Target, the cobalamin import ATP-binding protein BtuD: MKLSLDGVTLSYASVTVLHGISMEFCEPGVVGIIGPNGAGKSTLLRCINNVLTPKSGRICLDEQKTYDMDAAEIARNFGYVPQEFPITFQATVFDTVLMGRRPFSSWRVSRNDVEIAAGAVKMLNLEQVALRYHSELSGGQQQRVMIARALAQNSRVLLLDEPTSKLDIRHQLEVMDIIRALVDKRGLLSILVIHDLNLASRYADKLIMLKDGKIYAAGDPVSVLTQKNIRAVYGVEAAVVLEDNLPHIIPKRPV

Binder at the start, a 64-residue minibinder: SLQERLDELADAYERSYRRELRELKEEGAGVMSPEEIEEQGWQLFNRFAAGFYAEMRAVIARSQ

In silico complex, binder last:
Amino acid sequence: MKLSLDGVTLSYASVTVLHGISMEFCEPGVVGIIGPNGAGKSTLLRCINNVLTPKSGRICLDEQKTYDMDAAEIARNFGYVPQEFPITFQATVFDTVLMGRRPFSSWRVSRNDVEIAAGAVKMLNLEQVALRYHSELSGGQQQRVMIARALAQNSRVLLLDEPTSKLDIRHQLEVMDIIRALVDKRGLLSILVIHDLNLASRYADKLIMLKDGKIYAAGDPVSVLTQKNIRAVYGVEAAVVLEDNLPHIIPKRPV
Amino acid sequence: SLQERLDELADAYERSYRRELRELKEEGAGVMSPEEIEEQGWQLFNRFAAGFYAEMRAVIARSQ
Repeated sequence: MKLSLDGVTLSYASVTVLHGISMEFCEPGVVGIIGPNGAGKSTLLRCINNVLTPKSGRICLDEQKTYDMDAAEIARNFGYVPQEFPITFQATVFDTVLMGRRPFSSWRVSRNDVEIAAGAVKMLNLEQVALRYHSELSGGQQQRVMIARALAQNSRVLLLDEPTSKLDIRHQLEVMDIIRALVDKRGLLSILVIHDLNLASRYADKLIMLKDGKIYAAGDPVSVLTQKNIRAVYGVEAAVVLEDNLPHIIPKRPV
Repeated sequence: SLQERLDELADAYERSYRRELRELKEEGAGVMSPEEIEEQGWQLFNRFAAGFYAEMRAVIARSQ
């Protein structure tokens, strides 16, 4: 499996947001996209998920351009979890997860659909709440429901837009541990927009640091999360201390 | 049979959803951004799907 972006440029009218983004992913793992607000992180995920069409360049999965894929093909290949998921409907946790099967043939519910949904519920540790309405859950549990729904698609790539941004520290770690375990157990490629640099350092195999719609740095966390890069991209003076051979970032002051 | 009733229910909900999605895309073309159409289409899907599952479970409950 290979996901490639080649010269991806996206503009809103006269404003260019992505400026010739090129990158390639050939291996399962956790890839973190980091950078300040407005750097193009969520826009990049939306381009990969075929919500936005680039002005130029191409995005390919195994030599097939993603803009040539219909909605069902996109859903078979990409599971997308947006940052915000408004609770505008009433459904149980199980039925919400089962809705992830919608792209594949018809709305007739098969035994296979039920089995896949049940497996996703189990993998996200949601069995005890499966029959509750998802709107009644804590924010951390609701986030896990949305991940389970995306997982029920049986997609090859998981795209998560700031999956921890609304959670307290305990739930942030729980969600990241689950994502890490899913990726390792299922051999998935997961691409996450991550705000917290220390979560990115701890949980990602590879980081892509964006600034102004361009890749500023890319590589393992040690090579990307340096004092110089953090200063240049975030405008923050920070100490970077190695713990277990991973960077730990201590912000000191704005520059 | 029960299964035939559930299949008919599923097909009816799917047809209604696809009709309304088509109308959304036609009315939204040139007026709404691609992100707005995608978000509203997703909200439409969620509403119809939640309604379908609720009714499906009610039909099952009444058959017992």

BtuD is the ATP-binding subunit of the bacterial vitamin B12 importer. The patch of it that concerns us mixes greasy and charged residues. Phe85, Phe89, Leu98, Met99, Trp107 and Val109 offer hydrophobic surface; Arg102, Arg108 and Arg149 bring positive charge, and Asp95 brings negative charge. Tyr12, Val51, Leu52 and Tyr80 lie toward one edge. The binder meets this patch with two helices. Its first helix works around Trp107 and Arg108, while its second runs across most of the rest.

The structures here are computed models, and every verdict on binding comes from a predicted interface score, not from a measurement. Each mutation is made on the running best, the strongest design so far by prediction, and is carried forward only if it improves on it. Try to answer each question before reading on.

## Trial 1: Y53D

Is binding impaired by Y53D, which swaps a large aromatic side chain on the second helix for a small acid?

Prediction: Yes, impaired, and by a large margin. The running best stays as it is.

In the starting design, the binder's Tyr53 lies against the target's Asp95, Leu98 and Met99. With aspartate there, the model no longer settles on a trustworthy arrangement, so the new contacts can't be read. A likely reason is that a negative charge is a poor fit beside Asp95 and two greasy side chains.

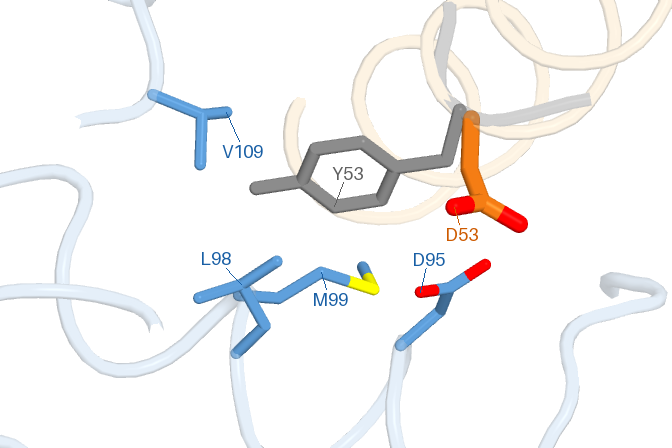
Y53D, with the variant laid onto the earlier design's pose: the old tyrosine is gray, the new aspartate orange, and the target's Asp95, Leu98, Met99 and Val109 blue. In every panel, a dashed line is a polar contact in that particular model; the text goes by what most predictions agree on, which may be fewer bonds.

## Trial 2: D7E

I'd welcome your opinion on whether D7E pushes the affinity of the binder up or down. The charge stays the same and the side chain grows by one carbon.

Prediction: Down, and far down. The mutation is dropped.

Asp7 sits on the first helix, where it packs against the target's Arg108 and forms a salt bridge with it. Glutamate could in principle do the same, yet the model gives no dependable placement for it. Perhaps the extra length suits this spot badly, but without a reliable pose the contacts can't confirm that.

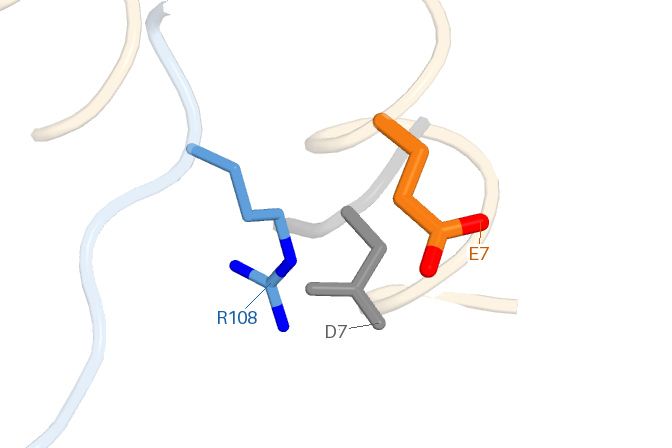
D7E, drawn with the target's Arg108.

## Trial 3: E39M

What verdict would you give E39M for binding the target? An acid on the second helix becomes a flexible, greasy side chain.

Prediction: Neutral; binding is about level with the running best, which is kept.

Glu39 has no lasting contact with the target. Met39 finds one, resting on Pro86. Around it, the binder's Glu35 now touches Arg46 and Phe45 touches Pro103, while Trp42 lets go of Arg149. The small gains and the loss may simply offset one another.

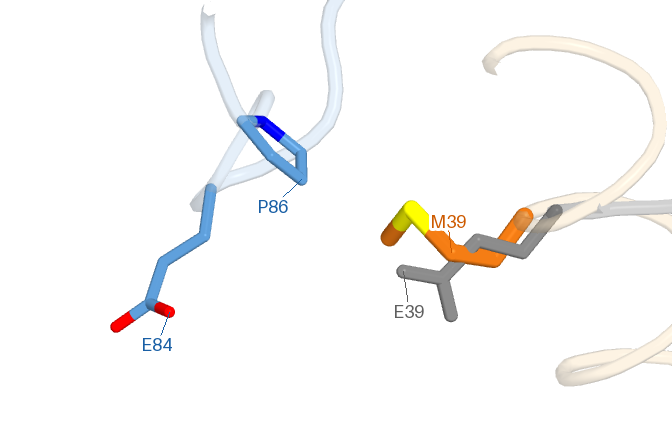
E39M, drawn with the target's Glu84 and Pro86.

## Trial 4: N46I

Does N46I, which replaces a polar amide with a branched hydrocarbon, impair binding?

Prediction: Yes, severely. The running best is unchanged.

Asn46 is on the second helix, packed on the target's Phe89 and hydrogen-bonded to Arg149. Ile46 touches more greasy surface, reaching Phe85, Phe89 and Met99, and neighboring Gln43 even picks up a hydrogen bond to the backbone of Pro86. What disappears is the bond to Arg149. The inference is that isoleucine, having no polar group, leaves that arginine without a partner, and the added packing doesn't make up for it.

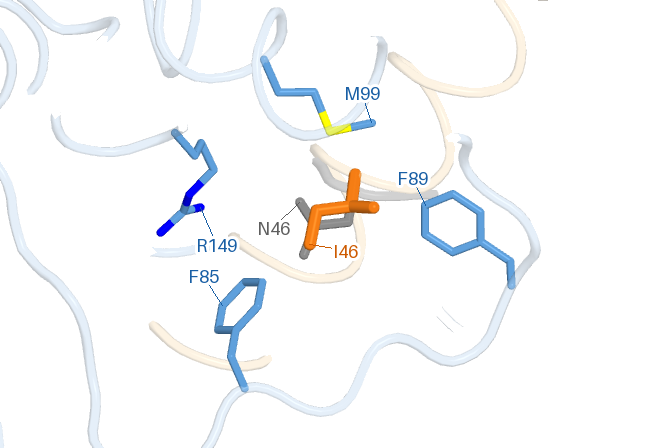
N46I, drawn with the target's Phe85, Phe89, Met99 and Arg149.

## Trial 5: F45Y

Up or down: where does F45Y push the affinity of the binder? The ring stays and a hydroxyl is added.

Prediction: Up. The design with Tyr45 becomes the running best.

Phe45, on the second helix, packs on the target's Met99, Arg102 and Trp107. Tyr45 keeps all three, adds Pro103, and makes a hydrogen bond to the backbone of Met99. Elsewhere Tyr53 gains Val109 and Trp42 loses Arg149. The hydroxyl probably helps by adding a polar contact at no cost to the aromatic packing.

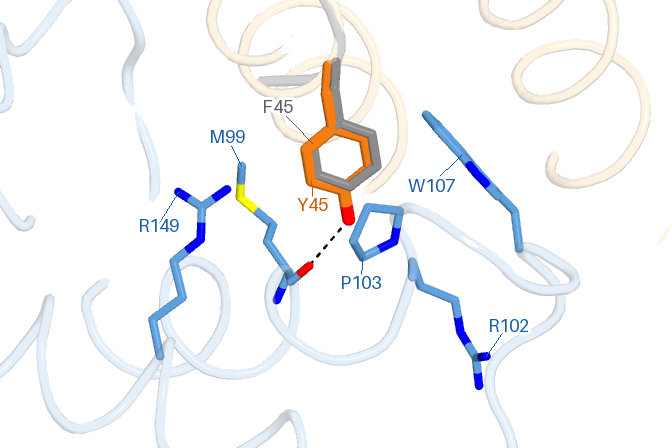
F45Y, drawn with the target's Met99, Arg102, Pro103, Trp107 and Arg149.

## Trial 6: F52H

What verdict does F52H deserve for binding the target? One aromatic ring replaces another, but the new one is smaller and more polar.

Prediction: Neutral; no real change is expected, and the running best stays.

Phe52 lies on the second helix against the target's Trp107 and Val109. His52 holds on to Trp107 but gives up Val109, which the binder's Met56 now covers. Histidine is still a flat aromatic ring, which may be why it remains an acceptable neighbor for Trp107.

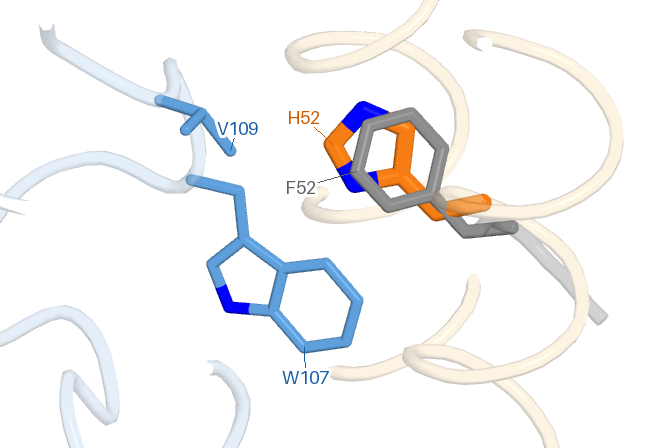
F52H, drawn with the target's Trp107 and Val109.

## Trial 7: N46I

The same mutation returns, now beside Tyr45. Is binding still impaired by N46I?

Prediction: Yes, again by a large margin. Asn46 is kept.

In this running best, Asn46 packs on the target's Phe89 and Met99 and hydrogen-bonds to Arg149. Ile46 loses all of that and rests on Phe85 alone. Met56 gains Val109, and Glu35 no longer packs on Tyr12. The greasy contacts differ from those in the earlier attempt, but the loss of the Arg149 hydrogen bond is common to both, which makes it the likelier cause.

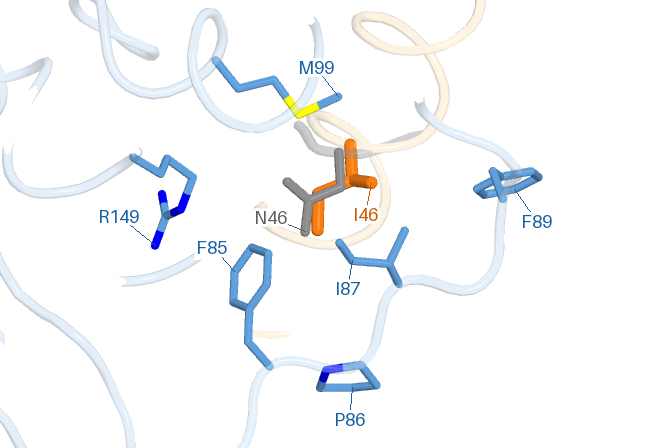
N46I on the Tyr45 design, drawn with the target's Phe85, Pro86, Ile87, Phe89, Met99 and Arg149.

## Trial 8: E35M

Would you expect E35M to push the affinity of the binder up or down?

Prediction: Neither direction, it seems. The running best is kept.

Glu35, near the start of the second helix, hydrogen-bonds to the target's Tyr12 and packs on Tyr12, Arg46 and Leu52. Met35 loses Tyr12 altogether but still covers Arg46 and Leu52. Methionine is about as long as glutamate and greasier, so its fit against Leu52 may offset the missing hydrogen bond.

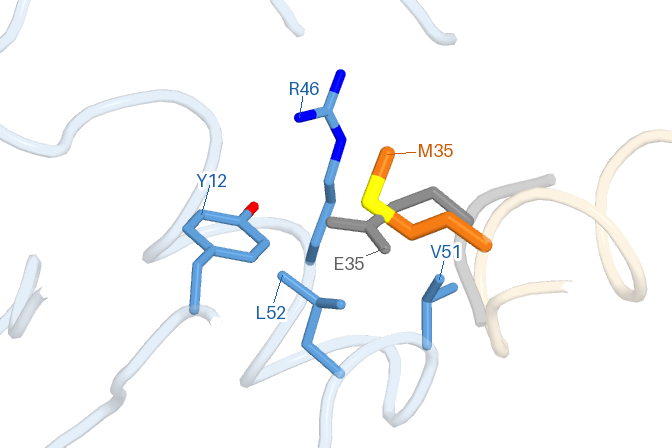
E35M, drawn with the target's Tyr12, Arg46, Val51 and Leu52.

## Trial 9: E38W

What is your verdict on E38W for binding the target? A charged side chain gives way to the largest aromatic one.

Prediction: Favorable; binding goes up. The design carrying both Tyr45 and Trp38 is the new running best.

Glu38, on the second helix, packs only on the target's Val51. Trp38 keeps Val51 and adds Tyr80. Nearby, Trp42 now reaches Phe85 and Met146, and Gln43 forms a hydrogen bond to the backbone of Pro86. A broad aromatic surface plausibly suits Val51 and Tyr80 better than a charge does, though the neighbors' new contacts may share in the gain.

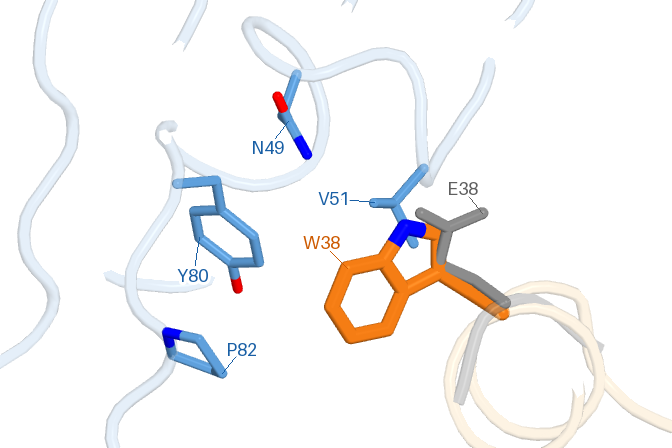
E38W, drawn with the target's Asn49, Val51, Tyr80 and Pro82.

## Trial 10: A50L

Is binding impaired by A50L, which enlarges a small side chain but keeps it greasy?

Prediction: Yes, and heavily. Ala50 stays.

Ala50 sits on the second helix against the target's Phe89. Leu50 keeps that contact and adds Ala91 and Met99, which sounds like progress. Yet Gln43 loses its hydrogen bonds to Thr88 and to the backbone of Pro86. The extra bulk may be pushing the helix out of a close fit; a longer list of contacts clearly doesn't guarantee a better prediction.

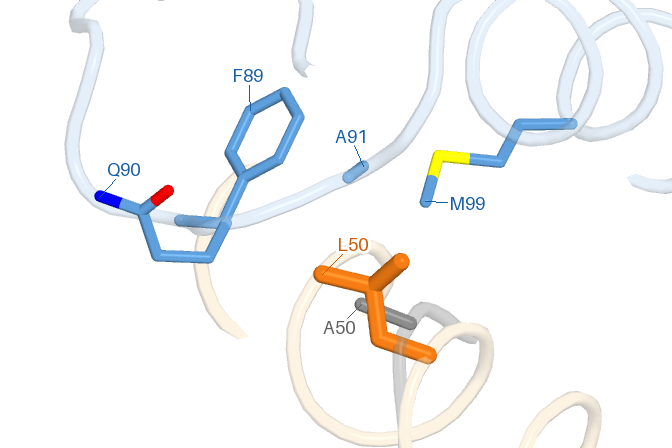
A50L, drawn with the target's Phe89, Gln90, Ala91 and Met99.

## Trial 11: E14W

Now consider E14W on the first helix. Does it push the affinity of the binder up or down?

Prediction: Down, by a wide margin. The running best is untouched.

Glu14 packs on the target's Trp107 and hydrogen-bonds to its backbone. With tryptophan in its place, the model can't commit to a binding arrangement, so there are no new contacts to trust. One plausible reason is that the bulky ring can't replace glutamate's hydrogen bond to the Trp107 backbone.

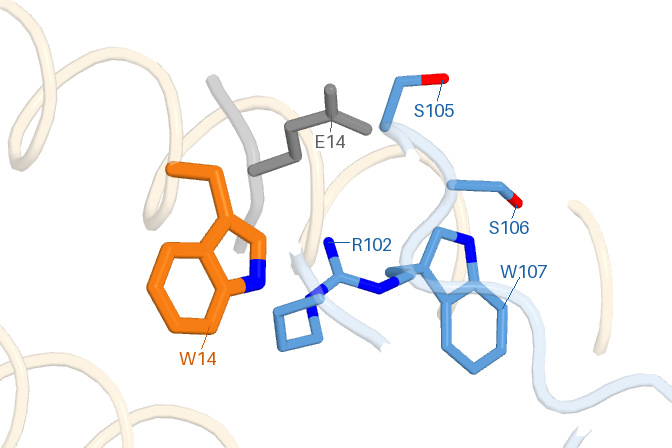
E14W, drawn with the target's Arg102, Ser105, Ser106 and Trp107.

## Trial 12: Q43M

What would you say of Q43M for binding the target, given that it trades an amide for a thioether of similar length?

Prediction: Neutral; binding is flat. Gln43 remains in the running best.

Gln43, on the second helix, hydrogen-bonds to the target's Thr88 and to the backbone of Pro86, and packs on Thr88. Met43 has neither hydrogen bond and only grazes those two residues. From the contacts alone you might expect a loss, so they don't explain this result.

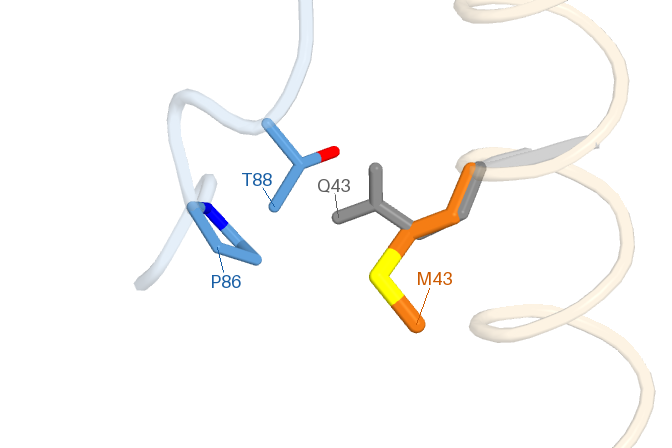
Q43M, drawn with the target's Pro86 and Thr88.

## Trial 13: Q3E

Is binding impaired by Q3E, a new negative charge near the start of the first helix?

Prediction: No, it's preserved, at about the same level. The mutation isn't carried forward.

Neither Gln3 nor Glu3 keeps a lasting contact with the target. With the side chain away from the interface, a flat result is what you would expect.

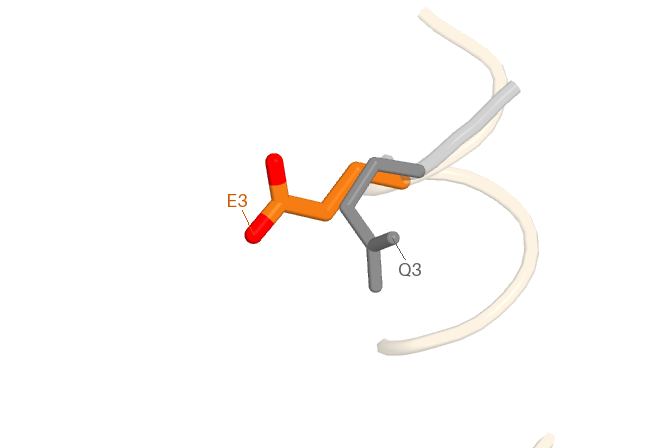
Q3E, where no target residue is close enough to be drawn.

## Trial 14: E39M

E39M comes back, this time alongside Trp38 and Tyr45. Does the affinity of the binder go up or down?

Prediction: Neither, as far as the model can tell. The running best holds.

Glu39 still has no stable partner on the target. Met39 makes only fleeting contact with Pro82 and Glu84, and Asn46 stops packing on Met99. The position appears to lie at the rim, where a greasy side chain finds little to cover.

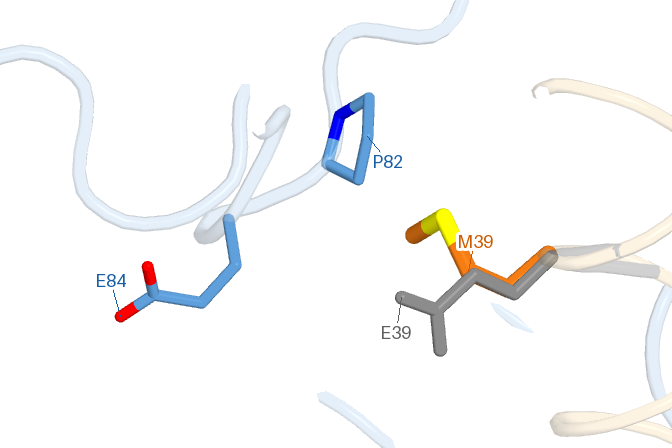
E39M on the Trp38 and Tyr45 design, drawn with the target's Pro82 and Glu84.

## Trial 15: W42E

What verdict would you give W42E for binding the target? A large aromatic side chain becomes an acid.

Prediction: Neutral; binding is roughly unchanged, and Trp42 is kept.

Trp42, on the second helix, packs on the target's Phe85 and Met146. Glu42 abandons both and forms a salt bridge with Arg102 instead, while the binder's Pro34 loses Leu52. The new charge pairing may roughly pay for the lost greasy contact.

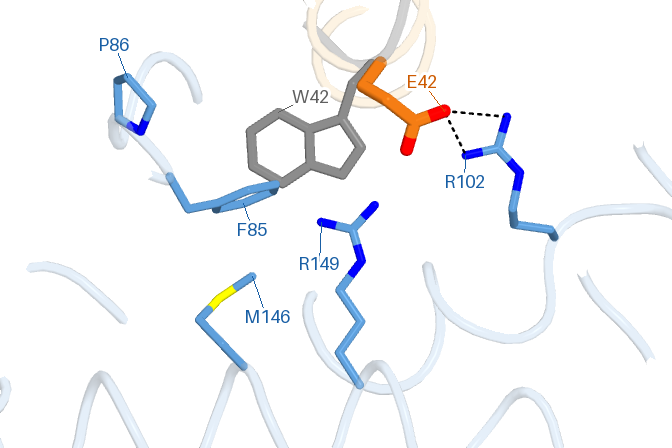
W42E, drawn with the target's Phe85, Pro86, Arg102, Met146 and Arg149.

## Trial 16: F48V

Does F48V, which shrinks an aromatic side chain to a small branched one, impair binding?

Prediction: No, it's preserved at about the same level. The running best keeps Phe48.

Phe48 packs on the target's Trp107 from the second helix, and so does Val48. Valine is smaller but still greasy, and with several other binder residues also covering Trp107, that may be enough.

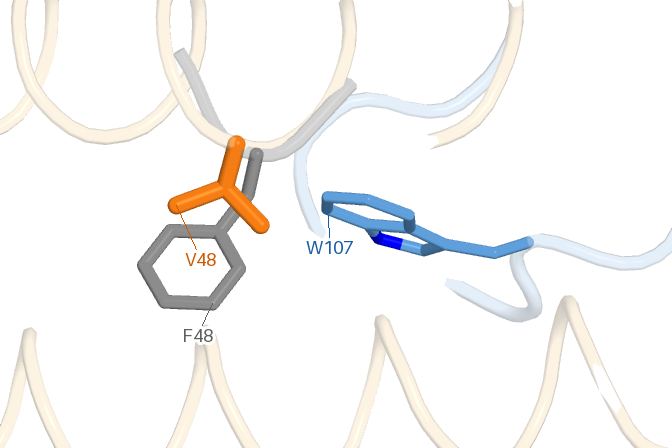
F48V, drawn with the target's Trp107.

## What this target wants from a binder

The overall best design is the start plus E38W + F45Y, predicted to bind far better than the start: SLQERLDELADAYERSYRRELRELKEEGAGVMSPEEIWEQGWQLYNRFAAGFYAEMRAVIARSQ

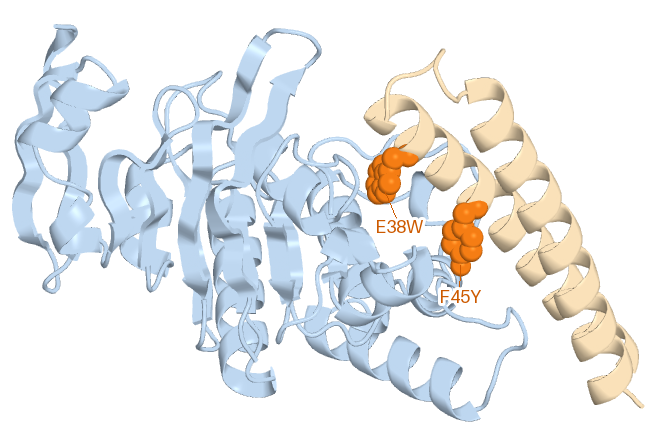
The whole final complex, with the target pale blue, the binder pale orange, and the side chains that differ from the start shown as orange spheres.

The predictions favor a binder that surrounds Trp107 and answers the charges around it. In the final model, Ala10, Tyr13, Glu14, Tyr17, Tyr45, Phe48, Ala49 and Phe52 all touch that tryptophan. Position 45 favors an aromatic ring with a hydroxyl, which can reach the backbone of Met99. Position 38 favors a broad aromatic side chain against Val51 and Tyr80, though shifts among its neighbors may contribute.

Some positions look demanding. Position 46 favors a polar side chain that can hydrogen-bond to Arg149; isoleucine fares far worse in both designs where it is tried. Position 7 favors aspartate for Arg108, and even glutamate is predicted to fail. Position 14 favors glutamate over tryptophan, position 53 favors tyrosine over aspartate, and position 50 favors alanine over leucine.

Others look forgiving. Positions 35, 39, 42, 43, 48 and 52 each accept the one replacement tried there with little predicted change, as does position 3, away from the interface. Those replacements are tested singly, so combining them could behave differently. Asp11 and Arg57, which form salt bridges with Arg108 and Asp95, are never varied, so their importance is only suggested by their contacts.

What to avoid, then, is an acid placed near Asp95, a greasy side chain where Arg149 needs a polar partner, and added bulk where the helix already sits close to Phe89. Nor should contacts simply be counted: a mutation can gain several and still be predicted to bind far worse.